The target was a head-to-tail stopper protein from Actinomycetes. Its binding site combined the N-terminal loop and adjoining helix with several strands and a loop near the C terminus.

Target sequence: MRTIPGWMLRRMGSDVTVEPYQGEGPYGPTYADPVAVRAIVEGKRRMVRGDDGSEVTSETTLRVQLNHADSFPAGSRVTLPDGTQSSVITTSRHDGRTMPVPSHVEVSLT

Starting design, an 89-residue helical minibinder: IMIERLVKYLNENGLSTDDEIVKGAVYGLYLAQVLPSKKQVKKAIKLFKYMIKILKRKRKKRGSKKVDILIMLYKKIRKILKKKYKSLN

Computed backbone of the complex, before any changes:
Amino acid sequence: MRTIPGWMLRRMGSDVTVEPYQGEGPYGPTYADPVAVRAIVEGKRRMVRGDDGSEVTSETTLRVQLNHADSFPAGSRVTLPDGTQSSVITTSRHDGRTMPVPSHVEVSLT
Amino acid sequence: IMIERLVKYLNENGLSTDDEIVKGAVYGLYLAQVLPSKKQVKKAIKLFKYMIKILKRKRKKRGSKKVDILIMLYKKIRKILKKKYKSLN
């Protein structure tokens, strides 16, 4: 299985924490236990399309290993290295079958 | 410039994308196309300079055609990253 080169992720990446969204509870959103994830963090504003088809401004993009894809459902809470919290807008898989690059996941955050 | 051409070239020369250093060349070229941030592009430029040094040490100890190809590719990708750095705001 092709993956982001581990040495690149170690040197360019940062540790983030994600609390995967589990749905709405009686007292608001519910989350799974926090997961530490190594990510390449990009702080560049761009427009992305949310799951409901609306255009949403994303302030930060994460690039993570494919094995973390299920940790970032829309609505998940992410704590960035500087302590800032953001929410997952959407994820995008880059599968080596559709592009000849190492497989990974892009996570768009608010 | 084209990732498909790079992968084809690597395969033709027996360089497997399962190897971490070979993957690094492919992913570095991909990042040169997609990274929007001067900060991250600069990190990639520095990282490629470091890997070129390591590859040159490997060549000195045990030279091979494959090591020569990797040095050439890392140098080319670093130049592409430098051009991207200059083009970003």

The target's helix offered hydrophobic Trp7, Met8 and Met12, whereas its strands presented charged and polar residues, including Glu42, Lys44, Arg46 and His104. Nothing was measured in a laboratory; all structures and outcomes were computed predictions. Each mutant carried one swap in the best design so far and was compared with that design.

## Mutant 1: Gln40 to Thr

Swapping Gln40 to Thr in the binder's third helix was predicted to boost binding greatly. Glutamine had hydrogen-bonded to the backbone of target Val41. Threonine instead lay against target Glu42 and hydrogen-bonded to it, and binder Ser37 also gained a bond to that glutamate. A shorter side chain may have let this segment settle against the strand. The swap was kept.

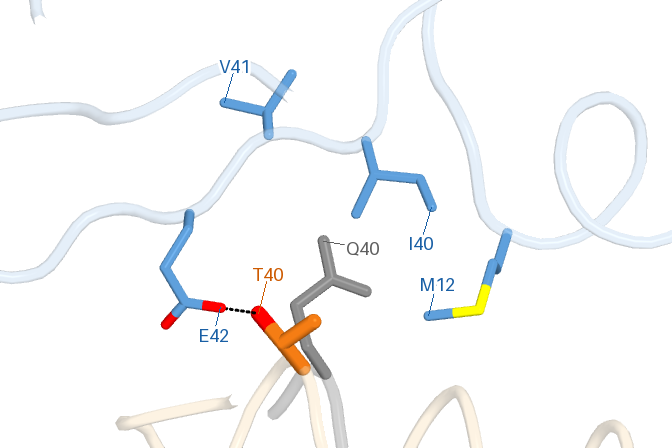
Gln40 to Thr, with the old side chain gray, the new one orange, and target Met12, Ile40, Val41 and Glu42 blue. Throughout, dashed lines are the polar contacts of just the one model drawn; the text follows the consensus of the predictions, so the two can differ.

## Mutant 2: Glu20 to Trp

Predicted affinity decreased with Glu20 to Trp in the binder's second helix. Tryptophan preserved the backbone hydrogen bond to target Trp7 and added packing there, but lost glutamate's bond to the backbone of target Gly6. Binder Lys23 also lost its bond to the backbone of target Thr3. The extra bulk apparently could not make up for these polar contacts, and Glu20 stayed.

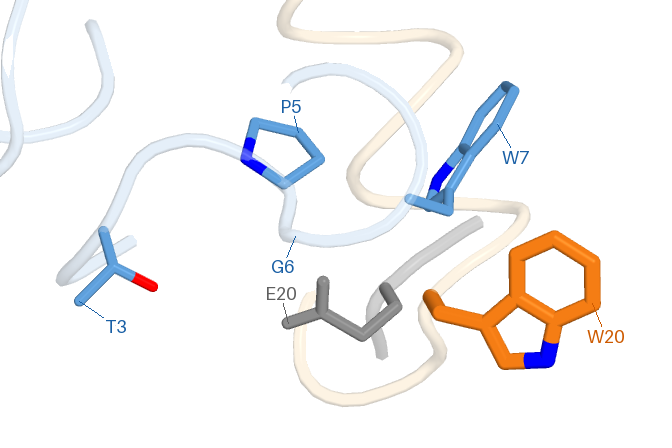
Glu20 to Trp beside target Thr3, Pro5, Gly6 and Trp7.

## Mutant 3: Tyr30 to Ser

The mutant carrying Tyr30 to Ser, also in the second helix, ranked far lower and was discarded. Tyrosine had rested against target Val101 and His104 and hydrogen-bonded to His104 and Glu106. Serine was probably too short to do the same, although this mutant could not be placed reliably on the target, leaving its contacts unknown.

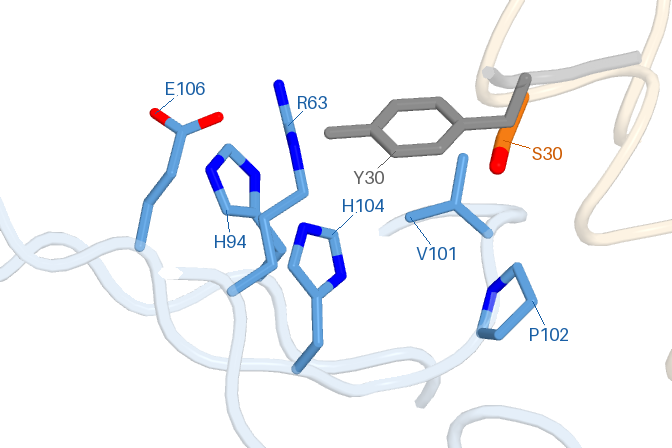
Tyr30 to Ser near target Val101, Pro102, His104 and Glu106.

## Mutant 4: Pro36 to Arg

With Pro36 to Arg, in the loop before the binder's third helix, predicted affinity increased. Proline had touched target Glu42 and Lys44. Arginine lay along target Lys44 and Arg46, and its backbone hydrogen-bonded to Glu42. Proline lacks a backbone NH, so supplying one plausibly outweighed both the nearby positive charges of target Arg46 and Arg63 and the loss of the bonds that binder Ser37 and Thr40 had gained with Glu42. Arg36 was carried forward.

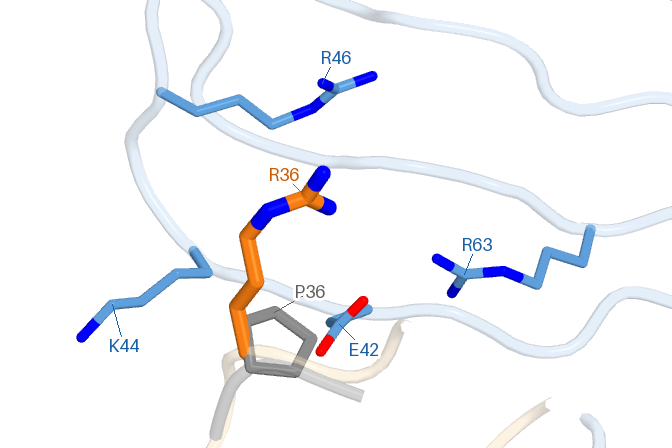
Pro36 to Arg among target Glu42, Lys44, Arg46 and Arg63.

## Mutant 5: Glu4 to Asp

Changing Glu4 to Asp in the binder's first helix left the ranking about the same. Both acids touched target Pro100, suggesting that the extra length of glutamate mattered little. The swap was not kept.

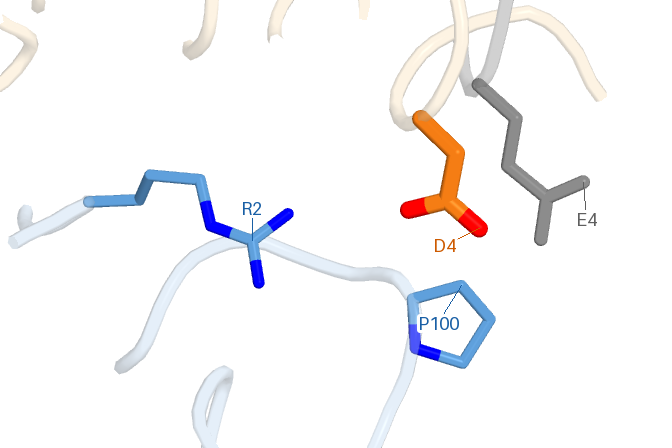
Glu4 to Asp with target Arg2 and Pro100.

## Mutant 6: Tyr27 to Trp

Tyr27 to Trp, in the binder's second helix, produced a large increase in predicted affinity. Tyrosine had nestled among target Ile4, Pro5, Met8 and Pro102. Tryptophan retained these contacts, reached target Thr3 and His104, and hydrogen-bonded to the backbone of Arg2 and Thr3. Binder Thr17 also shifted from target Met1 to a hydrogen bond with Arg2. The larger ring probably filled this mostly hydrophobic pocket better while securing the target's N-terminal loop. Trp27 joined Thr40 and Arg36 in the best design so far.

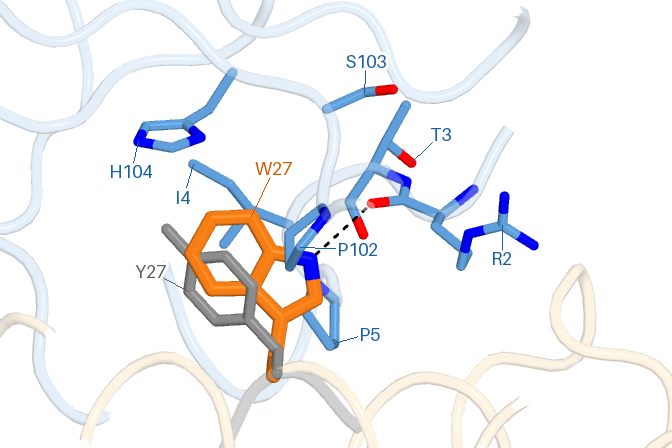
Tyr27 to Trp amid target Arg2, Thr3, Ile4, Pro5, Pro102 and His104.

## Mutant 7: Arg36 to Gln

Predicted binding held steady after Arg36 to Gln in the binder's loop. Glutamine gave up the packing against target Lys44 and Arg46, but removed the like-charge pairing and kept the backbone bond to Glu42. That bond seemed to matter more than the side chain. Arg36 remained.

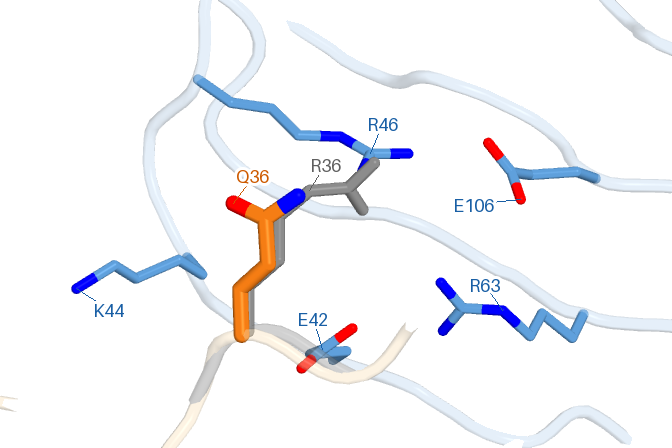
Arg36 to Gln near target Glu42, Lys44, Arg46 and Arg63.

## Mutant 8: Arg36 to Asn

Arg36 to Asn, at the same loop position, ranked about level with the best design so far and was set aside. The short amide residue retained only the backbone bond to target Glu42, again suggesting that arginine's long reach was dispensable.

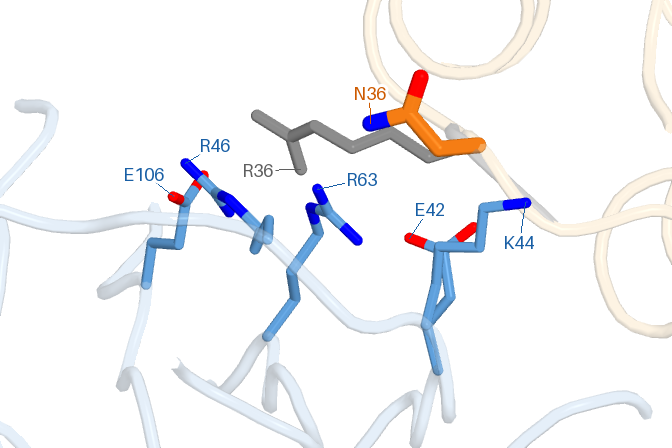
Arg36 to Asn beside target Glu42, Lys44, Arg46 and Arg63.

## Mutant 9: Tyr50 to Met

In the binder's third helix, Tyr50 to Met made no appreciable difference to predicted affinity. Methionine leaned on target Arg11 as tyrosine had, so this contact appeared not to require an aromatic ring. Tyr50 was retained.

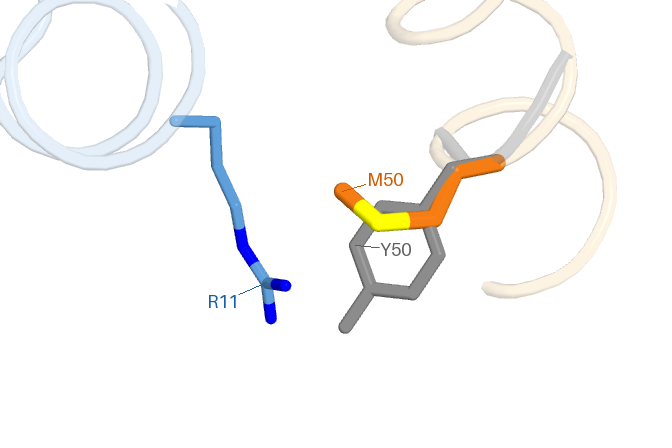
Tyr50 to Met next to target Arg11.

## Mutant 10: Phe48 to Tyr

The ranking was essentially unchanged by Phe48 to Tyr in the same helix. Phenylalanine had contacted target Met8, and tyrosine touched Trp7 as well. Either ring seemed adequate against this hydrophobic patch, and Phe48 stayed.

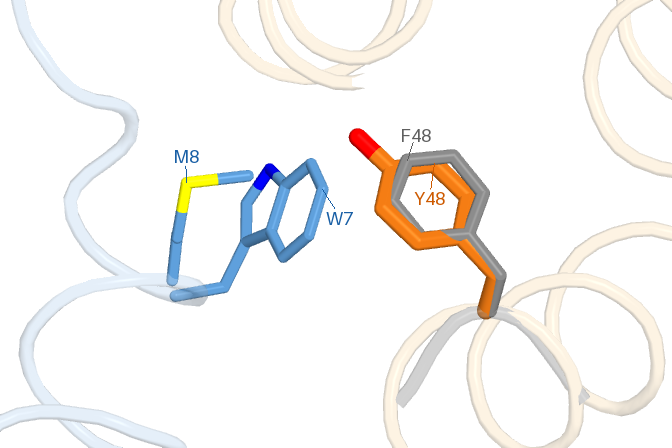
Phe48 to Tyr with target Trp7 and Met8.

## Mutant 11: Glu4 to Asp

Glu4 to Asp in the first helix, now tried with binder Trp27 present, again left predicted binding about the same. Aspartate maintained glutamate's contact with target Pro100, and the swap was not adopted.

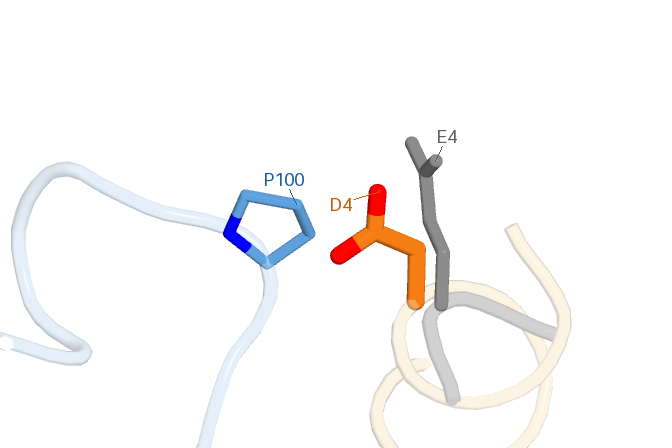
Glu4 to Asp beside target Pro100.

## Mutant 12: Tyr74 to His

Swapping Tyr74 to His in the binder's fourth helix gave a comparable rank. Tyrosine had rested on target Trp7, whereas histidine made no consistent contact, and binder Phe48 lost touch with target Met8. These contacts were presumably secondary. Tyr74 remained in place.

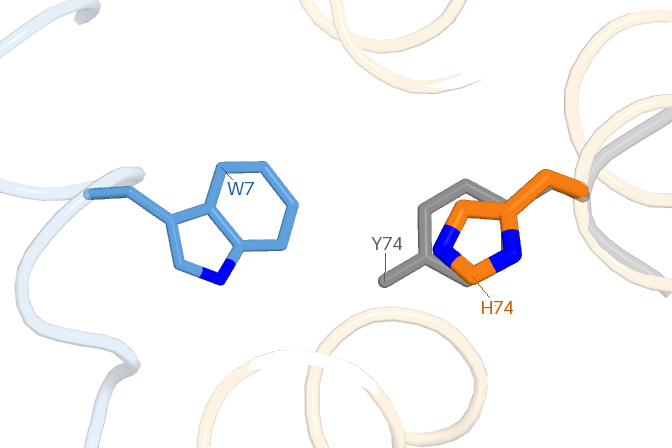
Tyr74 to His near target Trp7.

## Mutant 13: Arg36 to Asp

Reversing the charge in the binder's loop with Arg36 to Asp had little effect on predicted affinity. Aspartate lost the packing against target Lys44 and Arg46 but held the backbone bond to Glu42, to which binder Ser37 regained a hydrogen bond. Charge here appeared unimportant, and the swap was dropped.

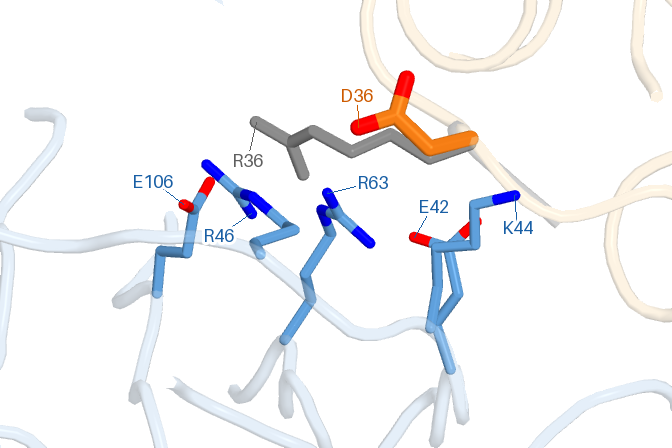
Arg36 to Asp among target Glu42, Lys44, Arg46 and Arg63.

## Mutant 14: Trp27 to His

Trp27 to His, in the binder's second helix, was predicted to diminish binding sharply. Histidine still touched target Ile4, Pro5, Met8 and Pro102, but no longer reached Thr3 or His104 or bonded to the backbone of Arg2 and Thr3. Binder Thr17 also let go of target Arg2. The pattern resembled that of tyrosine, supporting the inference that this pocket suited the larger fused ring. Trp27 was retained.

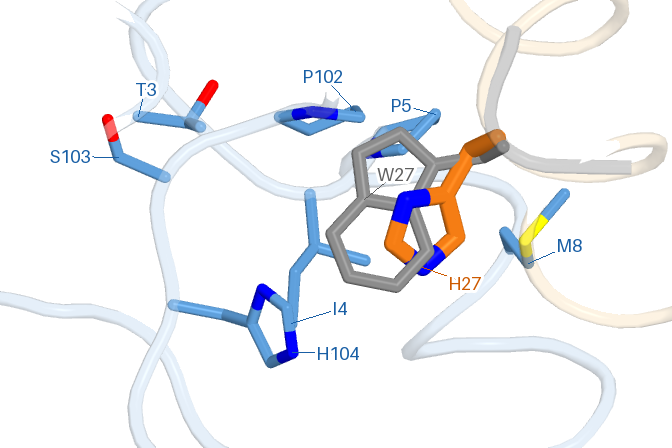
Trp27 to His amid target Thr3, Ile4, Pro5, Met8, Pro102 and His104.

## Mutant 15: Thr40 to Ser

The third-helix swap Thr40 to Ser ranked on a par with the best design so far. Serine lay against target Glu42 as threonine had, and binder Ser37 gained a hydrogen bond there. A small hydroxyl-bearing residue seemed sufficient, with or without the methyl group. Thr40 stayed.

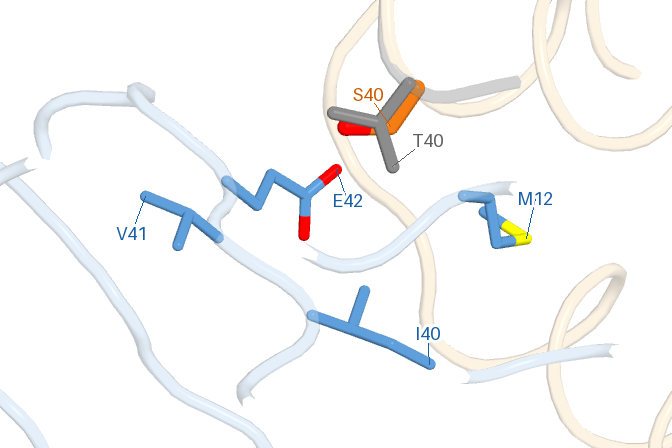
Thr40 to Ser with target Met12, Ile40, Val41 and Glu42.

## Mutant 16: Ile21 to Val

Predicted affinity remained much the same with Ile21 to Val in the binder's second helix. Both side chains only grazed target Trp7, so trimming a carbon probably cost the interface little. The swap was not carried forward.

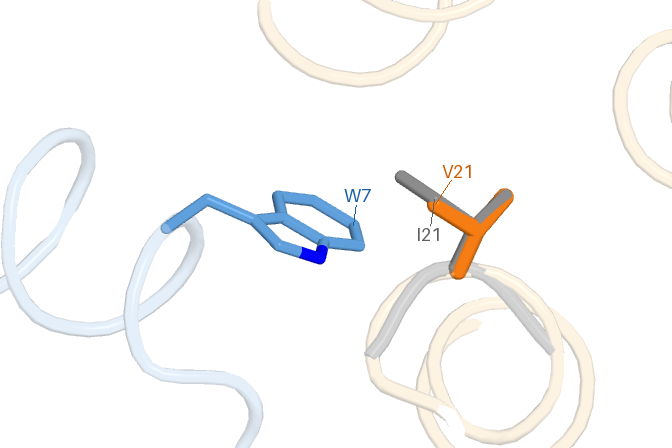
Ile21 to Val beside target Trp7.

## Mutant 17: Arg36 to Glu

Arg36 to Glu in the binder's loop ranked neither clearly higher nor lower. Glutamate kept the backbone bond to target Glu42 and the contact with Lys44, and formed a salt bridge with Arg46 where like charges had met. The contacts did not explain why this pairing brought no gain, though exposed salt bridges often contribute little. Arg36 was kept.

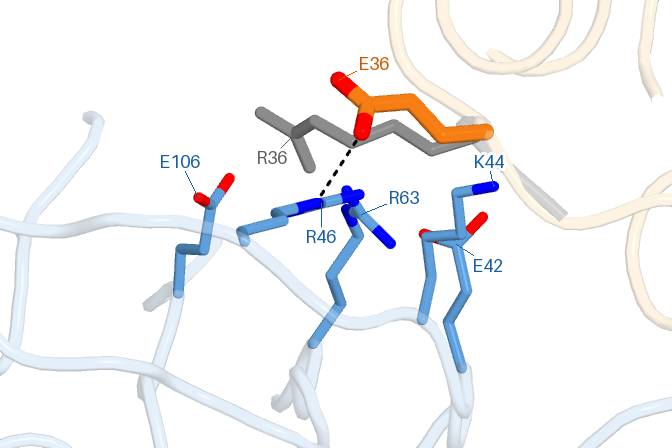
Arg36 to Glu near target Glu42, Lys44, Arg46 and Arg63.

## The best design and the target's preferences

The best design overall combined Gln40 to Thr, Pro36 to Arg and Tyr27 to Trp. It ranked far higher than the start, and its interface was predicted with confidence.

Final sequence: IMIERLVKYLNENGLSTDDEIVKGAVWGLYLAQVLRSKKTVKKAIKLFKYMIKILKRKRKKRGSKKVDILIMLYKKIRKILKKKYKSLN

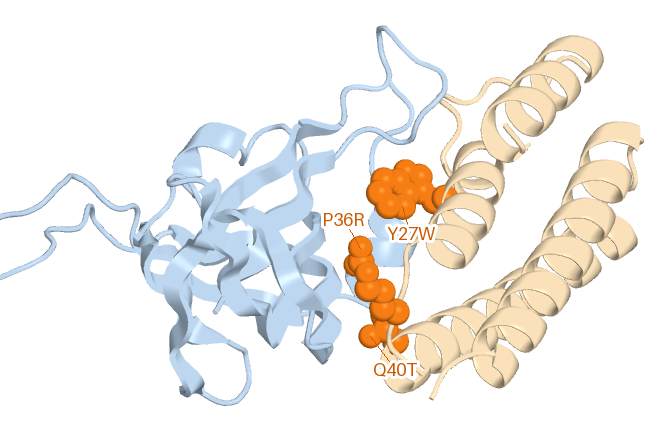
The whole final complex, with the target pale blue, the binder pale orange and the side chains that differ from the start as orange spheres.

The predictions favored large aromatic residues on the binder's second helix: tryptophan at position 27, between the target's N-terminal segment and Pro102, and tyrosine at 30, against target His104. They also preferred glutamate to tryptophan at 20, beside the backbone of target Gly6. Near target Glu42, they favored a small threonine or serine at binder position 40 and, at 36, a residue able to donate a backbone hydrogen bond, seemingly regardless of charge.

Binder Leu31, Ala44, Leu47 and Met51 covered the target's hydrophobic helix but were never varied, while positions 4, 21, 48, 50 and 74 tolerated the swaps tried. The binder residues to avoid, according to the predictions, were smaller rings at 27, serine at 30, tryptophan at 20, proline at 36 and glutamine at 40.